Interviewer: A phenylalanine sits in a loop between helices of our target, a DnaD domain protein from Planococcaceae. The binder is a nanobody, and both chains are numbered sequentially, without an antibody scheme.

Target: MTDKEIMEYLSSFTPETLLIEKNKGFAIRDIDFELIEELREKKLTDEIIKIILYYVLQRACGLRFDAIRDMAEKCVQRKISTRQEAFYLTVEEDFRWRSKREKVNACRCY

Starting binder: QVQLVESGGGLVQAGGSLRLSCAASGSISSNATRGWYRQAPGKQRELVAAILPTGNINYADSVKGRFTLSRDNAKNTVYLQMNSLKPEDTAVYYCNVINRRQYWGQGTQVTVSS

Co-folded model of the target and the binder:
Amino acid sequence: MTDKEIMEYLSSFTPETLLIEKNKGFAIRDIDFELIEELREKKLTDEIIKIILYYVLQRACGLRFDAIRDMAEKCVQRKISTRQEAFYLTVEEDFRWRSKREKVNACRCY
Amino acid sequence: QVQLVESGGGLVQAGGSLRLSCAASGSISSNATRGWYRQAPGKQRELVAAILPTGNINYADSVKGRFTLSRDNAKNTVYLQMNSLKPEDTAVYYCNVINRRQYWGQGTQVTVSS
Repeated sequence: MTDKEIMEYLSSFTPETLLIEKNKGFAIRDIDFELIEELREKKLTDEIIKIILYYVLQRACGLRFDAIRDMAEKCVQRKISTRQEAFYLTVEEDFRWRSKREKVNACRCY
Repeated sequence: QVQLVESGGGLVQAGGSLRLSCAASGSISSNATRGWYRQAPGKQRELVAAILPTGNINYADSVKGRFTLSRDNAKNTVYLQMNSLKPEDTAVYYCNVINRRQYWGQGTQVTVSS
């Protein structure tokens, strides 16, 4: 999918319903809702939160809270405020993960 | 704030049909997921059917072809048409709405006798 197609896809959801969609419509856990509120408390917009969730769900073997929090902290530190800026961060992180995986021969799911 | 009221449960013979209704009070975002879960005694609550913000409907494998989820936006209500009922469908059925929070109804008992 192109960047534009991903952004349009994500516009159909809240962060919460994106997780439900990725969980095949099954309800998510209370701690999943709490995580999303934690990200809102960091002043991240729902649009940025959705990009973080989408990126981690595409790369990880499940919903990895540590990866989500790491991405969120980077967004805060870099004062990321637009969907495009958040998307660029995911591209940087994908390159870094590929390099680390090749060096350490780490889990293919991550 | 959303309040959910289920109705339509009851006792029915195997092979019979029931229609469950879930009326919502308050405004429900077009981004919400609406659906039905069920919990039999001693079992975990499981998904039955959900309609997603995209309009896609997911069914549990055990109910595909027998149950139909639909909605009436004018009445702010979702329906679960349950056909060809089996004793293993016996459970408390819960209406559910998910957006920024998760909302549950009080539940309605469905009992399917042999």

What kind of evidence do we have?

Designer: Every structure and outcome is computed by a predictive model, and none is measured. Each variant makes swaps in the incumbent, the best binder so far.

Interviewer: Do T33K in CDR1, L52H and N58Y in CDR2, and R100G in CDR3 together improve or spoil binding?

Designer: The starting binder has no reliable pose, so its contacts are unknown. The set is predicted to spoil binding. The variant is also unplaced, and no single swap can be blamed.

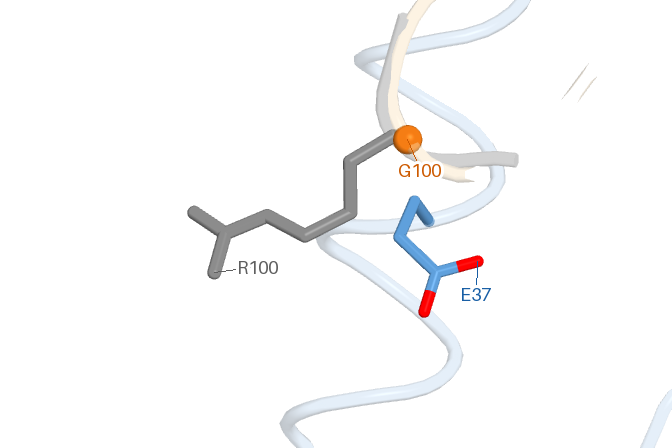
R100G near target Glu37, with the old binder overlaid on the new pose, the old side chain gray, the new one orange and the target's residues blue. Each close-up shows one of several predicted models, with close polar atoms joined by dashes; the text follows the consensus of the predictions, so the two can differ.

Interviewer: What does R100H alone do to the strength of the complex?

Designer: It weakens the modelled complex. Histidine is shorter than arginine and mostly neutral, but the pose remains too uncertain to show why that matters.

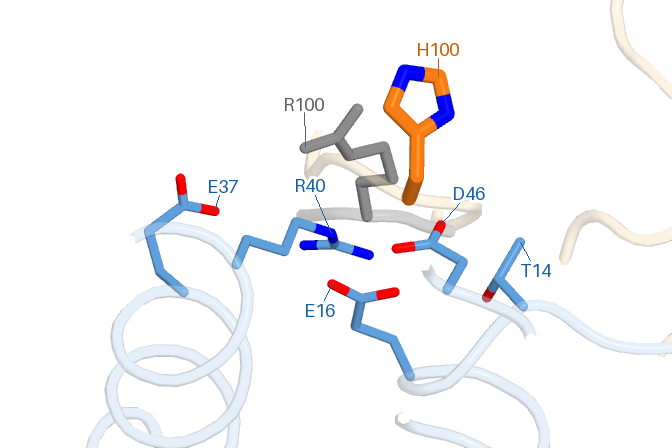
R100H with target Thr14, Glu16, Glu37, Arg40 and Asp46.

Interviewer: Is R100D, which reverses the charge, an improvement on the incumbent?

Designer: No, it's a predicted step backward. There is still no dependable pose, though both single swaps suggest that arginine's charge or reach is useful.

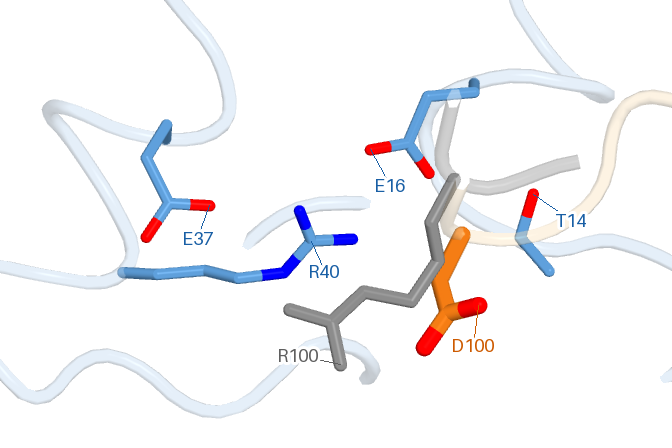
R100D with target Thr14, Glu16, Glu37 and Arg40.

Interviewer: How do L52K and N58E in CDR2, with I98T and Q102K in CDR3, affect the bound state?

Designer: The computed bound state is destabilised. The set trades hydrophobic side chains for polar ones and adds charges, but no trustworthy contacts explain the result.

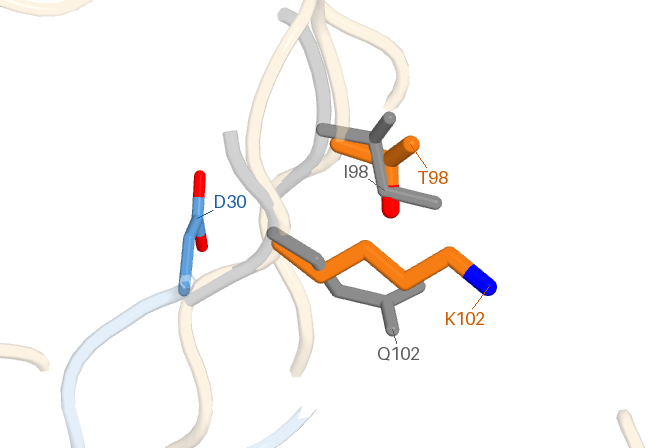
Q102K and I98T with target Asp30, the old binder overlaid on the new pose.

Interviewer: Does T54L in CDR2 reduce binding?

Designer: No, predicted binding holds. The greasier side chain doesn't settle the pose, and the starting design stays.

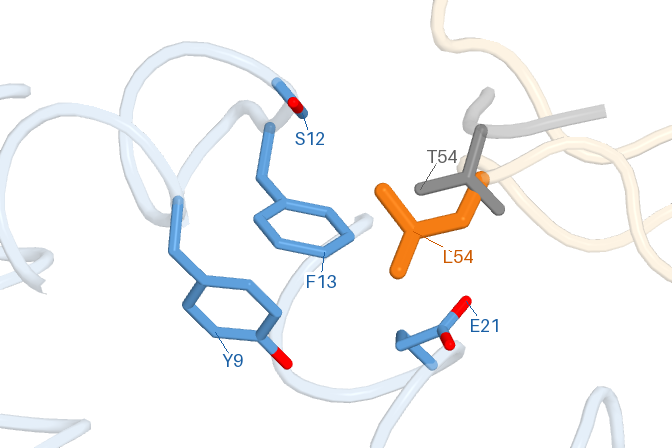
T54L with target Tyr9, Ser12, Phe13 and Glu21.

Interviewer: Does R101K in CDR3 tend to improve or spoil binding?

Designer: It seems to do neither in the model. The charge is conserved, the placement remains uncertain, and the swap isn't kept.

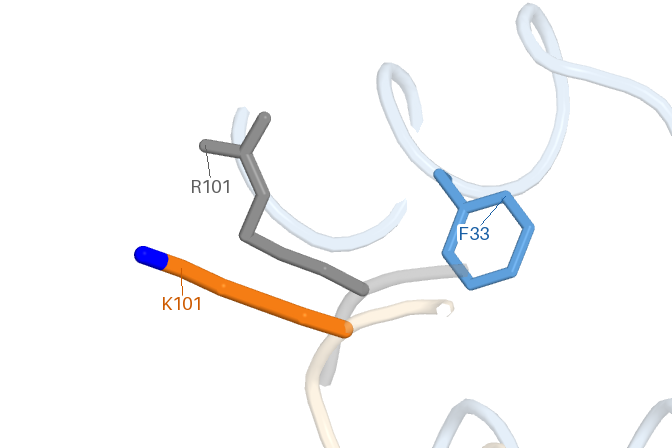
R101K with target Phe33.

Interviewer: What does L52Y do to the strength of the complex?

Designer: Leu52 has no contacts I can assign. The swap is predicted to strengthen the complex, and it carries forward. A defined pose now appears, with Tyr52 lying against target Phe13, Thr17 and Ile20 and hydrogen-bonding to target Glu21. Tyrosine probably suits this spot because its ring covers a hydrophobic patch while its hydroxyl can meet the neighbouring acid.

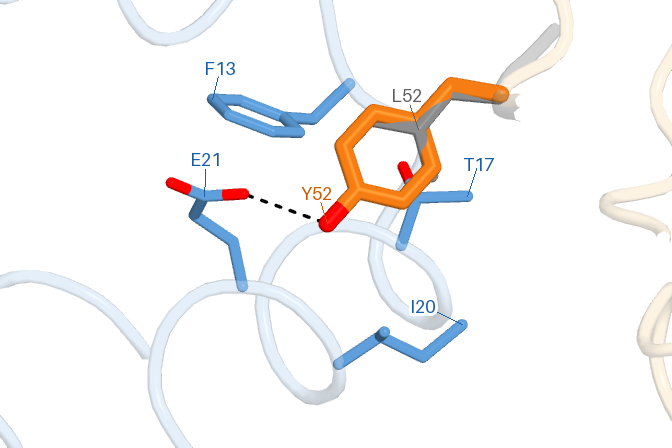
L52Y with target Phe13, Thr17, Ile20 and Glu21, the old binder overlaid on the new pose.

Interviewer: Is R100L an improvement on that incumbent?

Designer: Arg100 forms a salt bridge with target Glu37 and rests against both it and target Arg40, despite the latter's like charge. Leucine is a large predicted step backward. The pose becomes uncertain again, plausibly because a hydrocarbon cannot replace the salt bridge.

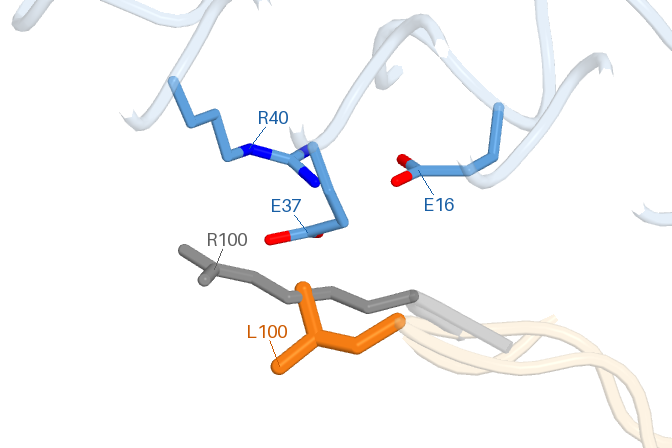
R100L with target Glu16, Glu37 and Arg40, the variant overlaid on the earlier pose.

Interviewer: How would you characterise the bound state with A32N in CDR1, P53S and N56R in CDR2, and N99T in CDR3?

Designer: Ala32 and Asn56 have no consistent contacts, while Pro53 grazes target Thr17 and Asn99 grazes target Glu16. The modelled bound state is stabilised, and all four swaps are kept. Arg56 gains a salt bridge with target Glu21, Thr99 brushes target Glu16 and Phe33, and Asn32 and Ser53 have no steady partner. The bridge is the likeliest contributor, but this variant cannot separate the swaps.

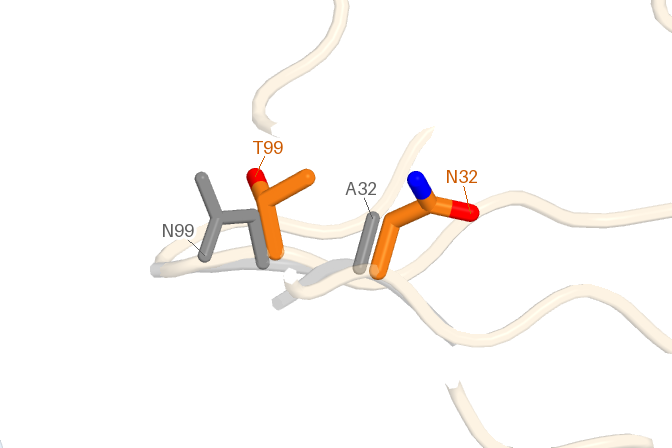
N99T and A32N, with no target residue near enough to draw.

Interviewer: Does R56T reduce binding?

Designer: It removes the arginine paired with target Glu21, and yes, predicted binding falls. Thr56 makes no lasting contact, which supports a role for a long, positive side chain here. Arg56 stays.

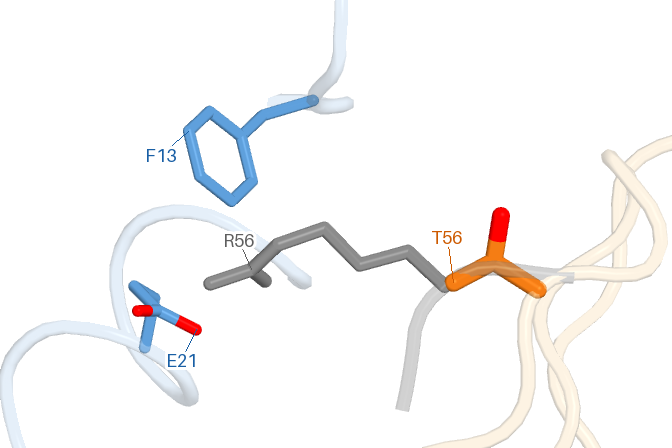
R56T with target Phe13 and Glu21.

Interviewer: Does R100W tend to improve or spoil binding?

Designer: Arg100 still bridges to target Glu37 and leans on target Arg40. Tryptophan is expected to spoil binding badly. The binder loses its defined placement, so bulk appears to be no substitute for the charge pair.

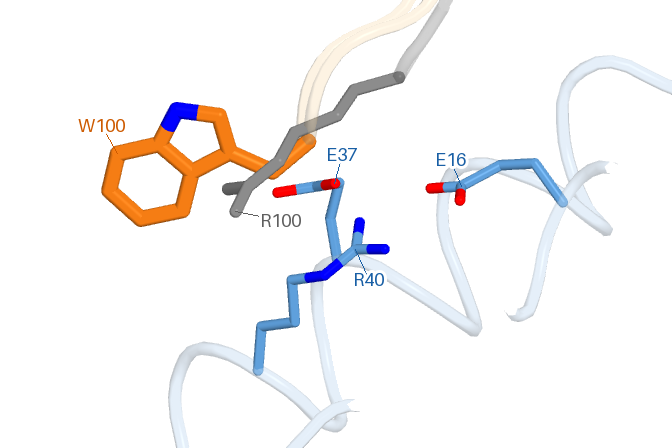
R100W with target Glu16, Glu37 and Arg40.

Interviewer: What does I98V do to the strength of the complex?

Designer: Ile98 sits against target Ile20 and Phe33. Valine strengthens the computed complex and joins the incumbent. It keeps both partners, and binder Tyr52 regains packing against target Ile20. Trimming a carbon may let the surfaces settle closer while preserving the hydrophobic contact.

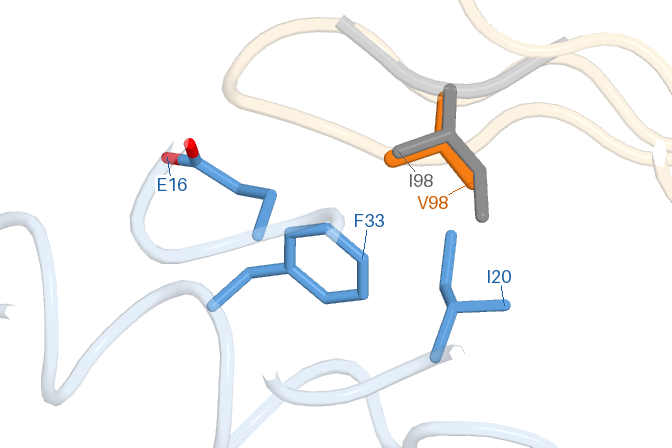
I98V with target Glu16, Ile20 and Phe33.

Interviewer: Is a variant with T33V, Y52L, R56N and T99N an improvement?

Designer: Thr33 touches target Ile20, and Tyr52 covers target Thr17 and Ile20. Tyr52 and Arg56 both engage target Glu21, while Thr99 skims target Glu16 and Phe33. The variant is a large predicted step backward.

The pose shifts. Val33 meets target Thr17 and Ile20, Leu52 rests on target Glu21, Asn56 has no steady partner, and Asn99 makes a backbone hydrogen bond with target Thr14. Binder Asn31 picks up target Ser11, Ser12 and Phe13, but framework Gln44 and Arg45 release target Phe26 and Ala27. Losing the polar bonds to Glu21 may let the binder slide, though no swap is isolated.

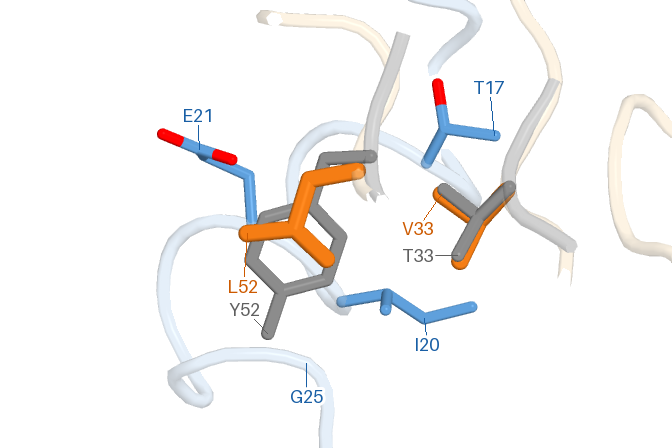
Y52L and T33V with target Thr17, Ile20, Glu21 and Gly25, the old binder overlaid on the new pose.

Interviewer: What is the impact of T33A on the bound state?

Designer: Thr33 presses against target Ile20. With alanine the predicted bound state is stabilised, and the swap carries forward. Ala33 only grazes target Thr17 and Ile20, but packing appears elsewhere: Tyr52 with target Phe13, Val98 with target Glu16, and Arg100 with target Glu37. A smaller residue here seems to give the other loops room to close in.

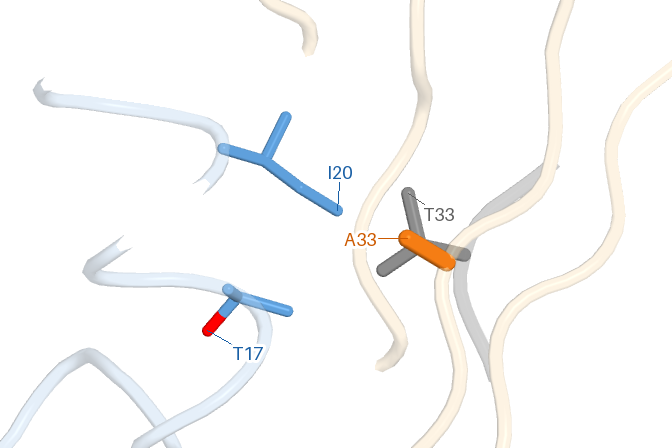
T33A with target Thr17 and Ile20.

Interviewer: Does N31I in CDR1 reduce binding?

Designer: Asn31 has no regular contact in the incumbent, and modelled binding holds. Ile31 finds no partner either. Tyr52 gains contacts with target Glu21, and Arg56 with target Phe13, but they bring no net benefit, so Asn31 stays.

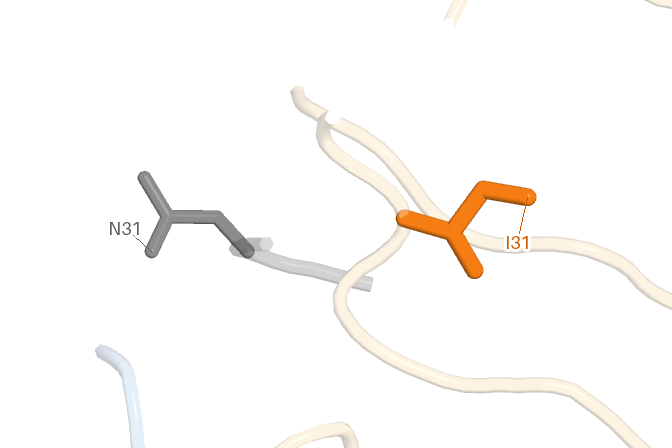
N31I, the old binder overlaid on the new pose, with no target residue near enough to draw.

Interviewer: Does T99R tend to improve or spoil binding?

Designer: Thr99 just brushes target Glu16. The swap tends to spoil predicted binding. Arginine also only brushes that acid, forming no salt bridge, while binder Arg56 gains packing with target Phe13. These contacts don't explain the loss.

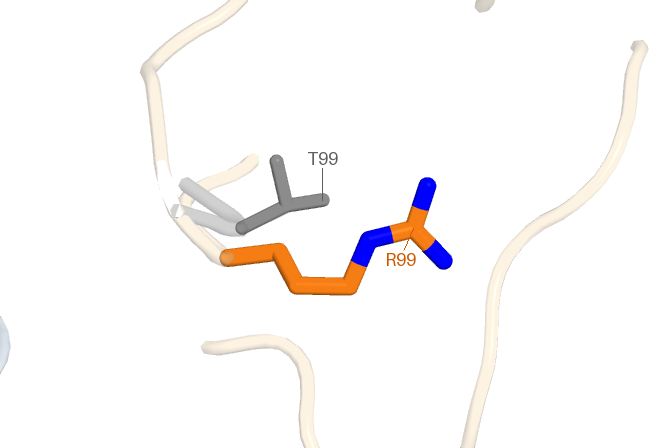
T99R, with no target residue near enough to draw.

Interviewer: What does A33W do to the strength of the complex?

Designer: Ala33 lightly touches target Thr17 and Ile20. Tryptophan greatly weakens the modelled complex. It packs against both, but Tyr52 loses target Ile20, and binder Asn58 loses its hydrogen bond to target Glu21. The large ring probably wins its own contacts by crowding out more valuable ones.

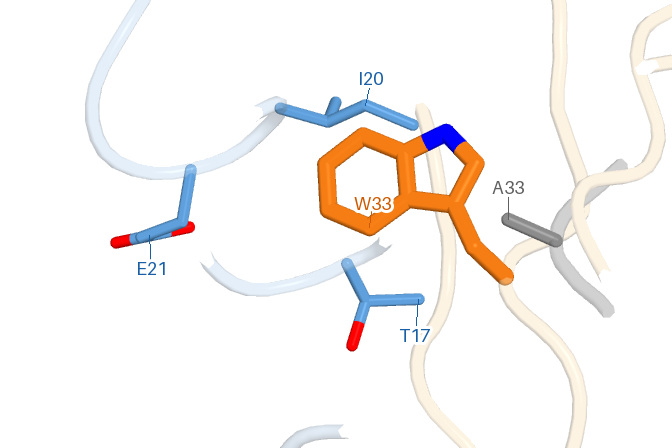
A33W with target Thr17, Ile20 and Glu21.

Interviewer: Is R100V an improvement on the incumbent?

Designer: Arg100 lies along target Glu37 and Arg40, with a salt bridge to the former. Valine is a large predicted step backward. It merely skims target Glu16, Phe33, Glu37 and Arg40, and binder Gln102 loses its hydrogen bond to target Asp30. Like every replacement tried here, it lacks arginine's combination of reach and positive charge, which likely accounts for the loss.

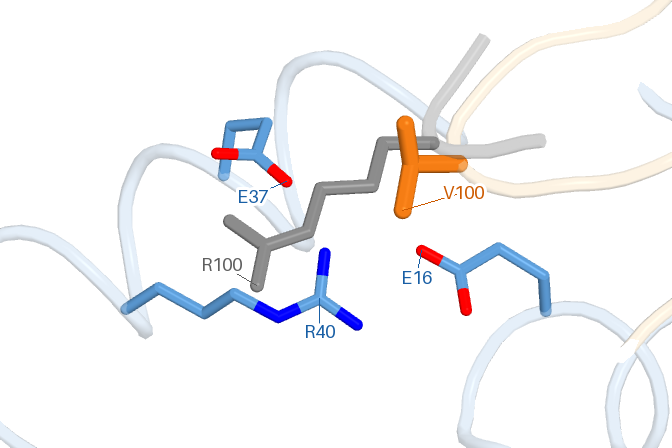
R100V with target Glu16, Glu37 and Arg40.

Interviewer: Which design comes out best overall?

Designer: The one carrying A32N, T33A, L52Y, P53S, N56R, I98V and N99T. It is predicted to bind far better than the start, with a confidently modelled interface.

Final binder: QVQLVESGGGLVQAGGSLRLSCAASGSISSNNARGWYRQAPGKQRELVAAIYSTGRINYADSVKGRFTLSRDNAKNTVYLQMNSLKPEDTAVYYCNVVTRRQYWGQGTQVTVSS

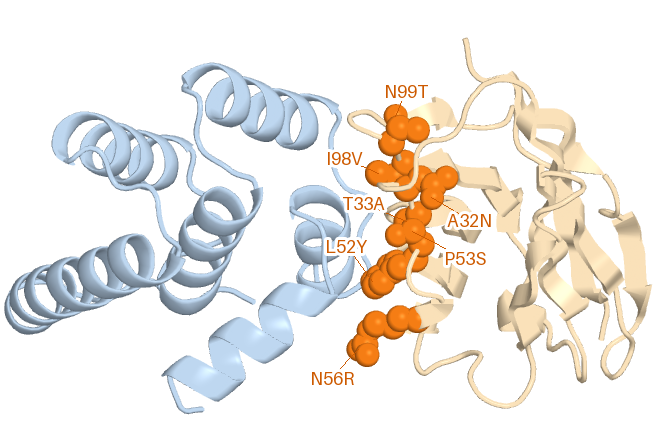
The whole final complex, with the target pale blue, the binder pale orange and side chains that differ from the start as orange spheres.

Interviewer: What does this target want from a binder?

Designer: The predictions favour tyrosine at binder position 52, covering target Phe13, Thr17 and Ile20, and polar partners for target Glu21, supplied by that tyrosine, Arg56 and Asn58. In CDR3 they favour a compact hydrophobic Val98 against target Glu16, Ile20 and Phe33, and Arg100 reaching target Glu37. Binder Gln102 adds hydrogen bonds to target Asp30 and the Ile28 backbone.

The framework holds the target's loop, although no swap tests this. Binder Arg45 and Leu47 pair backbone to backbone with target Ala27 and Gly25 respectively, binder Tyr37 and Trp104 lie against that alanine, and binder Gln44 meets target Phe26.

The predictions also favour keeping binder position 33 small. They argue against replacing Arg100, shortening Arg56 to a neutral residue, putting arginine at 99, or adding bulk that costs neighbouring residues their contacts.